Substitutions in a minibinder against a DMP19 C-terminal domain-containing protein

The target was the DNA mimic protein DMP19 C-terminal domain-containing protein from Betaproteobacteria.

Target sequence: MPCKGGFRGRIEEGKKRREREREHENSAERKYWLALIDRIYKTPEGIGGLSHAEKTYYAVSCLMGEVYNGGFEQYFSNSSGELYGLALDGLFEFGAEKTAGLLAQAKEVLFGDLPVPTDQSGRQKLMPTLGNDSHPAWGKLDVLDKAFYADTDQLTEKCAVYAAHHKLYKDS

Starting minibinder sequence: SEEEEEKVIKEMKKRRKKLYKRIYEEIKKENPGLSEKEIQKKVDEELLKEIFKFGRDFQDYLKRLRQ

Predicted complex (target, then binder):
């Protein structure tokens, strides 16, 4: 029994979570991520100014953040869905082939044979699940989301290995 | 447990909705002269800063729950 689950047990869990959050906020990876976003949003080149390794890291990290936050439906409905091609290629490059399969299946569920539209409103117009809680595609997406959360490819570790190999940030 | 994982997922989804609204309102207040398109671009930028943290932290939480 790791803890009794009482009031004191929840306080200790909260302290550990806050400590991990402070360590993350100070990490070289967090600083790198913020700098990447500044380069994409504050320079005229945007994502085009990033190296291949930087684009790959960025696209896969956006995928992770969106899917862990709100599933594949959120990924494709948000601006990150523009990066589908880069994310798919990046997952193969990381050796995360099972995860790449999940992403490709989610794309088939939402868009079928159509290419993923590059603009956010175009994707939202084609998505059968948006604004329709009863659409059958939700069941298919739920299965894919849960498989993504199971993380059999160890995606977070592979992302860290990729960053270290390309020396994207110092603490890697 | 699966039951604990579902509770964590529901809690995170609730916090996510509040986060978007908070960010949108703060940006709109700080930038009253910007168009809605410009506001949304700033919102997207701020959300990306936050979802990176969610992705790392959420997977860590799920792994600990599964032990």
């Amino acid at each position: 029994m790791p803890c009794k689950g009482g009031f004191r047990g929840r306080i200790e869990e909260g302290k550990k979570r806050r400590e991990r959050e402070r360590e993350h906020e100070n990490s070289a990876e967090r600083k790198y991520w913020l700098a990447l976003i500044d380069r994409i949003y504050k320079t005229p080149e945007g994502i085009g100014g990033l190296s291949h390794a930087e684009k790959t890291y960025y696209a896969v990290s956006c995928l992770m953040g969106e899917v862990y936050n709100g599933g594949f439906e959120q990924y494709f409905s948000n601006s990150s869905g523009e990066l589908y091609g880069l994310a798919l290629d990046g997952l193969f490059e990381f050796g995360a082939e099972k995860t790449a399969g999940l992403l490709a299946q989610a794309k088939e569920v939402l868009f079928g044979d159509l290419p993923v539209p590059t603009d956010q409103s175009g994707r939202q117009k084609l998505m059968p699940t948006l604004g329709n809680d009863s659409h059958p595609a939700w069941g298919k997406l739920d299965v894919l989301d849960k498989a993504f959360y199971a993380d059999t490819d160890q995606l977070t570790e592979k992302c860290a290995v990729y960053a270290a190999h390309h020396k994207l940030y110092k603490d890697s | 447990s699966e039951e604990e994982e579902e509770k964590v997922i529901k809690e995170m989804k609730k916090r996510r909705k509040k986060l978007y609204k908070r960010i949108y309102e703060e940006i709109k207040k700080e930038n009253p002269g910007l168009s809605e398109k410009e506001i949304q671009k700033k919102v997207d930028e701020e959300l990306l800063k936050e979802i990176f943290k969610f992705g790392r932290d959420f997977q860590d939480y799920l792994k600990r729950l599964r032990q």

All structures and binding effects described here came from computational prediction, and none was measured in the laboratory.

Against the starting design, which served as the initial reference, I51→K with K53→N was predicted to leave binding about unchanged. In the binder's second helix, I51 had rested against target G65 and E66, and K53 against target H24. Neither replacement found a steady partner, which suggested that these contacts were dispensable or offset elsewhere.

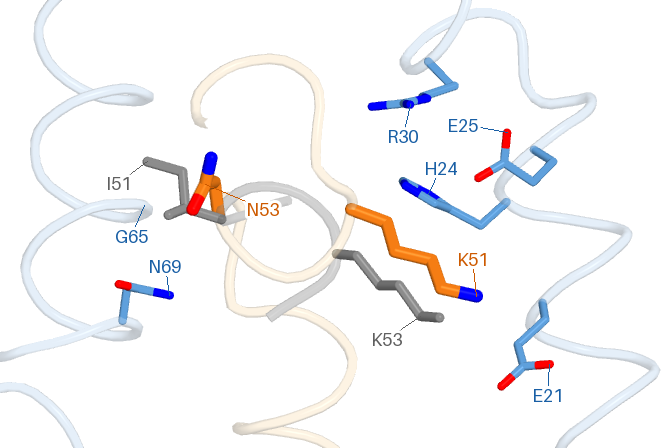
I51→K and K53→N near target H24, G65 and N69, with the old binder laid onto the new pose, old side chains in gray, new ones in orange and target residues in blue. Each close-up shows one of several predicted models, with close polar atoms joined by dashes; the description keeps to bonds found in a majority of the models.

The K13→H mutant was modelled to engage the target about as strongly as the reference did. This first-helix lysine had only grazed target N69, whereas histidine hydrogen-bonded to target Y149. Binder R16 meanwhile lost its bond to the backbone of target N69, possibly cancelling the gain.

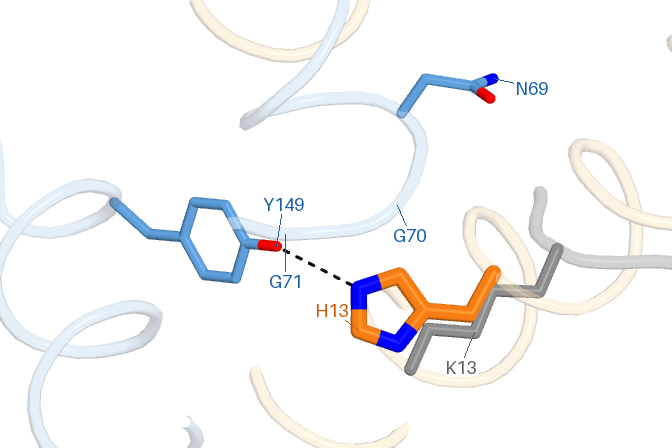
K13→H with target N69, G70 and Y149.

A mutant combining R16→E, F52→Y and Q59→Y was expected to bind about as well as the reference. Binder Y52 added hydrogen bonds to target E29 and Y57, but E16 lacked the arginine's bond to the target N69 backbone. Binder Y59 kept a bond to target D151 while losing that to Y68. These exchanges appeared to balance, and the starting design was retained.

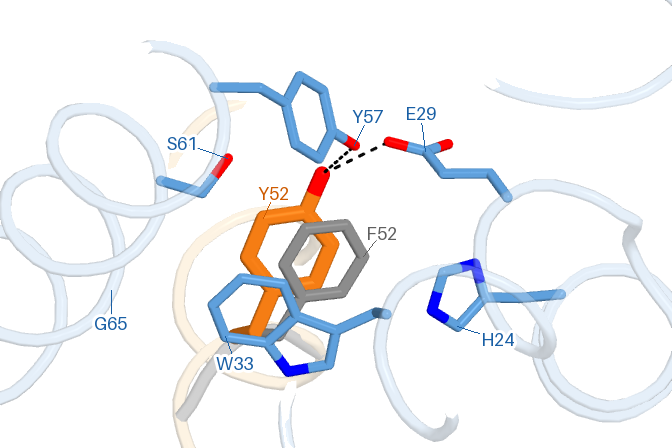
F52→Y with target E29, W33, Y57 and S61.

When E45→D and R56→H were introduced into the second helix, the predicted outcome was a decline in binding. Binder E45 had formed a salt bridge with target K42, and R56 with target E29. Shorter side chains might have disrupted these pairs, but the mutant could not be placed reliably on the target, so the cause remained uncertain.

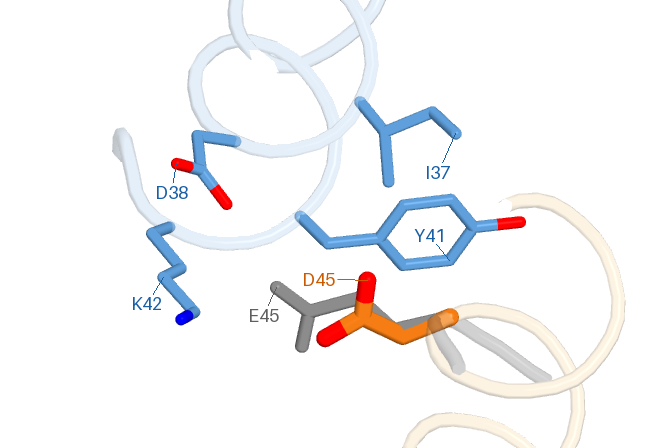
E45→D with target I37, D38, Y41 and K42.

E6→D with L48→K, compared with the reference, was predicted to enhance affinity. In the first helix, D6 formed a salt bridge with target K146, where glutamate had made no lasting contact. In the second, L48 had lain against target I37 and Y41. Lysine kept the I37 contact, reached target C62 and hydrogen-bonded to target Y41, Y58 and S79. A hydrocarbon stem ending in an amine plausibly suited this partly nonpolar, hydroxyl-rich site, although neither substitution was tested alone. Both were carried forward.

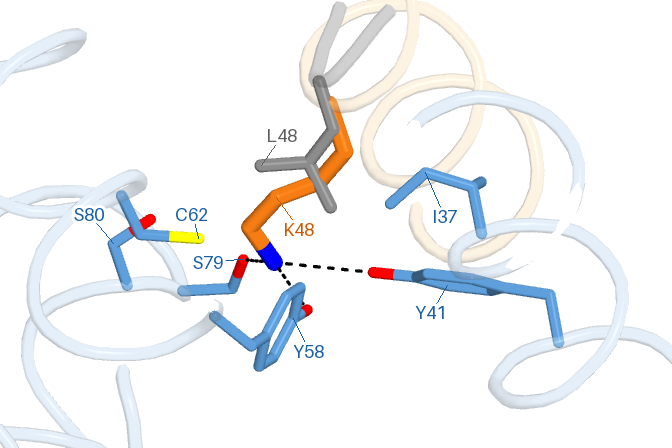
L48→K with target I37, Y41, Y58, C62 and S79.

Relative to the new reference, R16→Y strengthened the computed association. The first-helix arginine had touched and hydrogen-bonded to target N69. Tyrosine lay across target N69 and Q74 and bonded to N78, suggesting that this amide-rich patch suited a flat ring with a polar tip. This mutant became the reference.

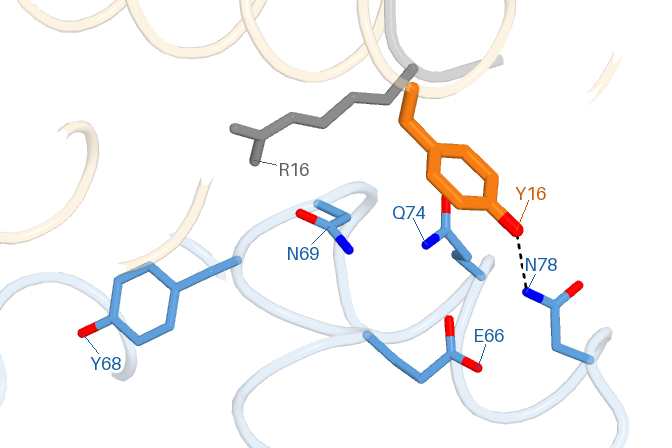
R16→Y with target N69, Q74 and N78.

Against that reference, K41→R, L62→H and R66→E together were predicted to give an about equally good binder. Binder R41 gained a hydrogen bond to the backbone of target Y41. Near the binder's C terminus, H62 and E66 gave up contacts with target Y149 and A150, respectively, perhaps offsetting that gain. The substitutions were not kept.

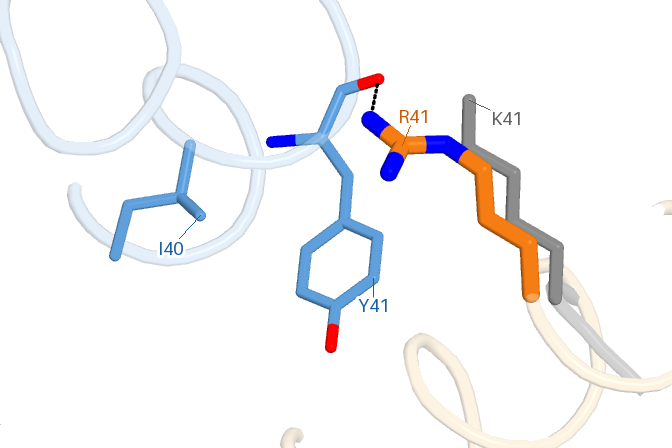
Binder K41→R with target I40 and Y41.

The mutant bearing I9→V, F52→N and R66→Q engaged the target less strongly in the model than the reference did. Binder F52 had covered target W33, S61 and G65; asparagine retained only W33 of these, though it bonded to target H24. Binder V9 no longer reached target K146, and Q66 lost target A150. Reduced nonpolar contact was a plausible cause, but no single substitution could be blamed.

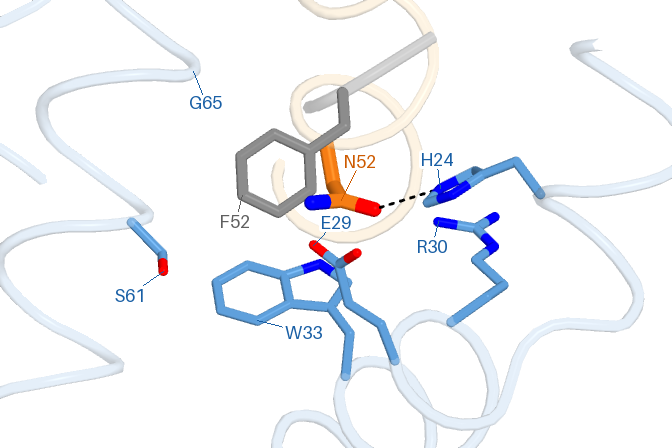
F52→N with target H24, W33, S61 and G65.

The I51→S, F52→P and F58→L mutant was expected to bind about as tightly as the reference. Binder S51 gave up the isoleucine's contacts with target W33, C62, G65 and E66 but added a hydrogen bond to target N69. Binder P52 still met target W33, and L58 preserved the contacts with target Y68 and Y149. Smaller side chains thus seemed tolerable in this combination, and the reference stood.

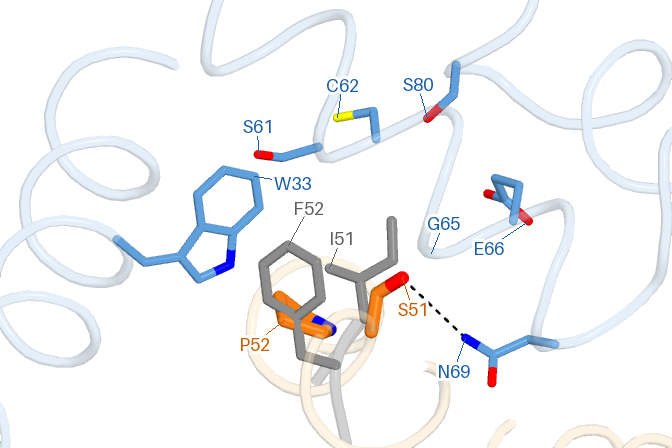
I51→S and F52→P with target W33, G65, E66 and N69.

With F52→M, G55→A and R56→W in the second helix, the predicted outcome was an improvement in binding. Binder R56 had paired with target E29, whereas tryptophan spread over target R20, E21 and H24. Binder M52 stayed against target W33 and S61, and A55 met target Y68, which glycine had only brushed. Salt bridges also appeared from binder K49 to target D38 and from binder D60 to target R20. The broad indole may have suited the histidine ring and the stems of its charged neighbours, although its contribution was not isolated. All three substitutions entered the reference.

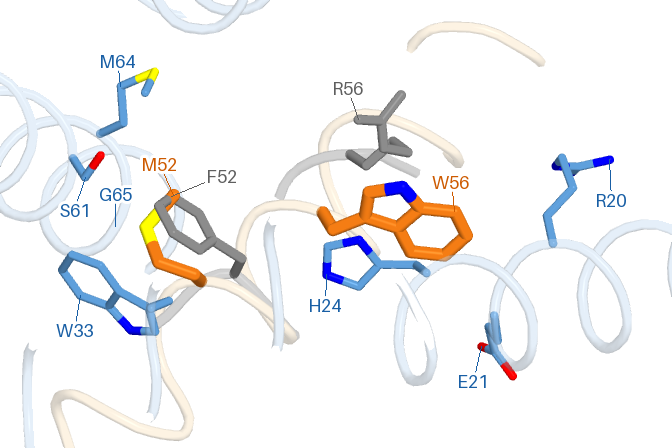
F52→M and R56→W with target R20, E21, H24, W33 and S61.

The combination of Y16→E, F54→L and R64→N was predicted to reduce affinity compared with the reference. Binder E16 remained beside target N69 and Q74 but lacked the bond to N78. Binder L54 made firmer contact with target N69, while N64 removed both a like-charge pairing and most contact with target R20. The decline was consistent with the earlier benefit of tyrosine at binder position 16.

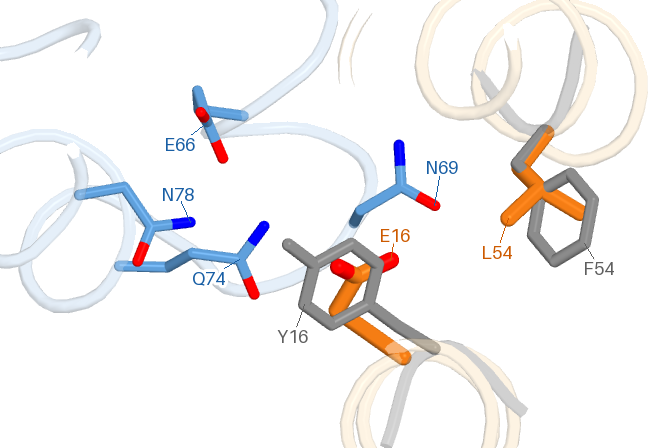
Y16→E and F54→L with target N69, Q74 and N78.

Relative to the reference, Y16→L, D44→T and W56→H greatly weakened the modelled association. Binder L16 could not bond to target N78, T44 lost the aspartate's hydrogen bonds to target Y41 and S79, and H56 kept target H24 without reaching R20 or E21. Eroding several separate patches at once probably accounted for the size of the drop.

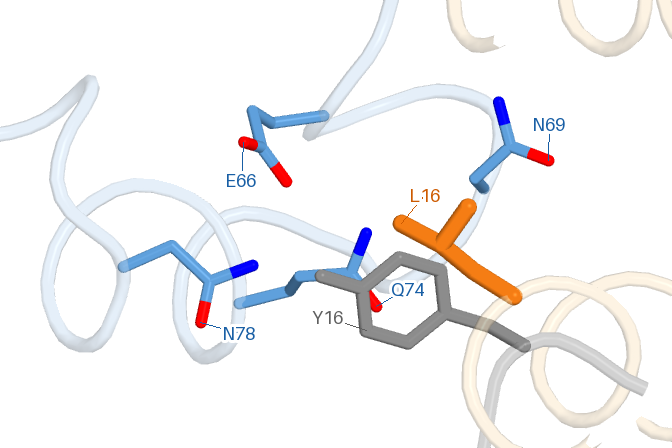
Y16→L with target N69, Q74 and N78.

Against the same reference, K13→S with D57→E was predicted to make a poorer binder. Binder K13 had contacted target G70 and paired with target D145, whereas serine merely skimmed target N69. Binder E57 lost the aspartate's salt bridge to target R17 while remaining near the like-charged target E21. Bridges made by binder D6 and K49 also disappeared, so a wider loss of charge pairing may have been responsible.

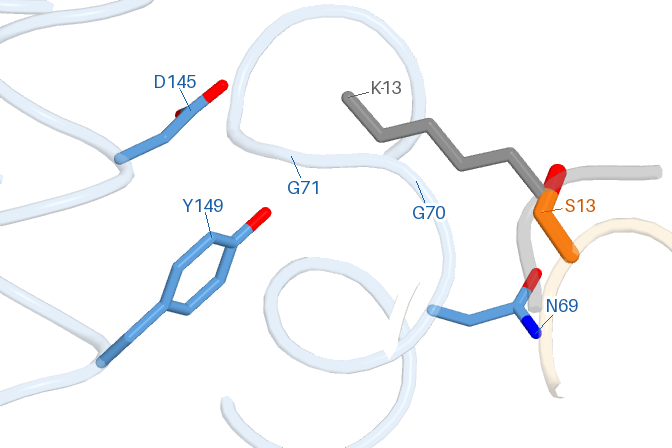
K13→S with target N69, G70 and D145.

The K48→L, M52→P and D57→N mutant was computed to engage the target less strongly than the reference did. Restoring leucine removed the hydrogen bonds to target Y41, Y58 and S79. Binder P52 lost target S61, and N57 exchanged the salt bridge to target R17 for a backbone hydrogen bond. Because proline had been tolerated at binder position 52, albeit in another background, the loss of K48 was a likely contributor.

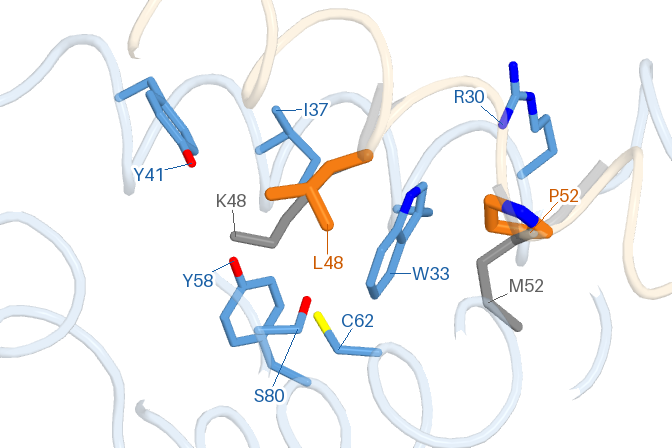
K48→L and M52→P with target W33, I37, Y41 and Y58.

The mutant carrying K41→Y, E45→A and I51→S was expected to bind more tightly than the reference. Binder Y41 and A45 both lay against target Y41, as their predecessors had. Alanine removed an acid close to target D38, at the cost of a salt bridge to target K42. Binder S51 kept its backbone bond to target N69 but left G65 and E66, and binder M52 now reached target G65. Relieved repulsion or aromatic contact might have helped, but the contacts did not clearly explain the gain. This mutant became the reference.

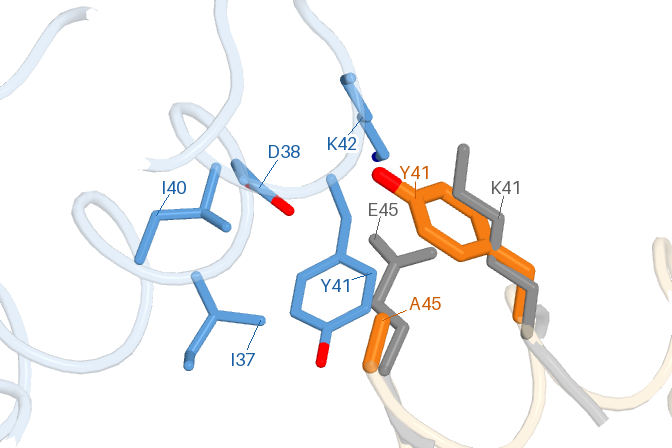
Binder E45→A and K41→Y with target I37, D38, Y41 and K42.

When S51→L, W56→T and Q59→Y were introduced, the predicted outcome was a decline in binding. Binder L51 regained target G65 and E66, and Y59 traded a hydrogen bond with target T156 for one with target D151. Binder T56, however, held none of the tryptophan's contacts with target R20, E21 and H24. That loss seemed the likeliest cause, since Q59→Y had earlier been part of a neutral mutant. The reference was retained.

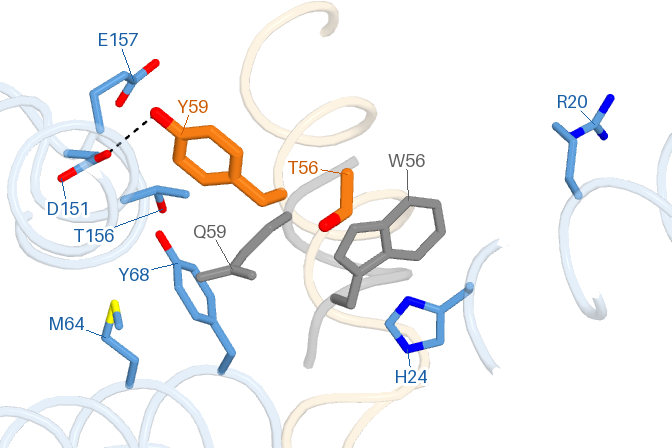
Q59→Y and W56→T with target R20, H24, Y68, D151 and T156.

The best design overall carried E6→D, R16→Y, K41→Y, E45→A, L48→K, I51→S, F52→M, G55→A and R56→W. It was predicted to bind far better than the starting design, and its interface was modelled with confidence.

Final sequence: SEEEEDKVIKEMKKRYKKLYKRIYEEIKKENPGLSEKEIQYKVDAELKKESMKFAWDFQDYLKRLRQ

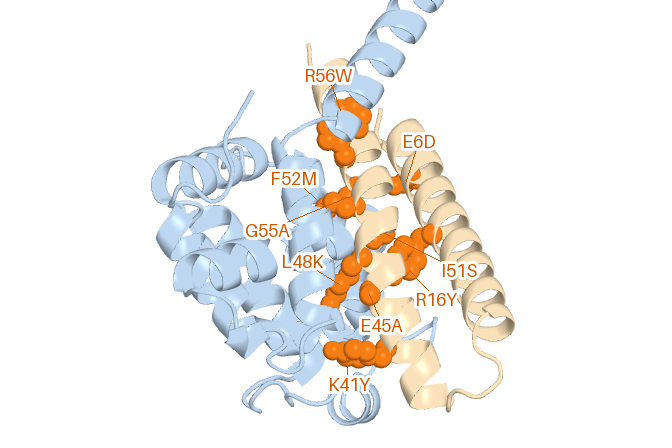
The final complex, with the target in pale blue, the binder in pale orange and side chains that differ from the start as orange spheres.

Taken together, the predictions favored tyrosine at binder position 16, lying over target N69 and Q74 and bonding to N78; this was the only gain traced to a single substitution. In the second helix they favored a long, amine-tipped K48 for the hydroxyls of target Y41, Y58 and S79, a hydrogen-bonding D44 beside it, and a large aromatic W56 against target R20, E21 and H24. Supporting features, also inferred from combined substitutions, were an acid at binder position 6 facing target K146, a nonpolar residue at binder position 52 against target W33, and binder Y41 and A45 around target Y41. Binder position 51 did not need bulk. The predictions disfavored mutants that replaced binder Y16 with glutamate or leucine, returned K48 to leucine, or shrank W56 to histidine or threonine, as well as those that placed serine at binder position 13, threonine at 44 or asparagine at 52.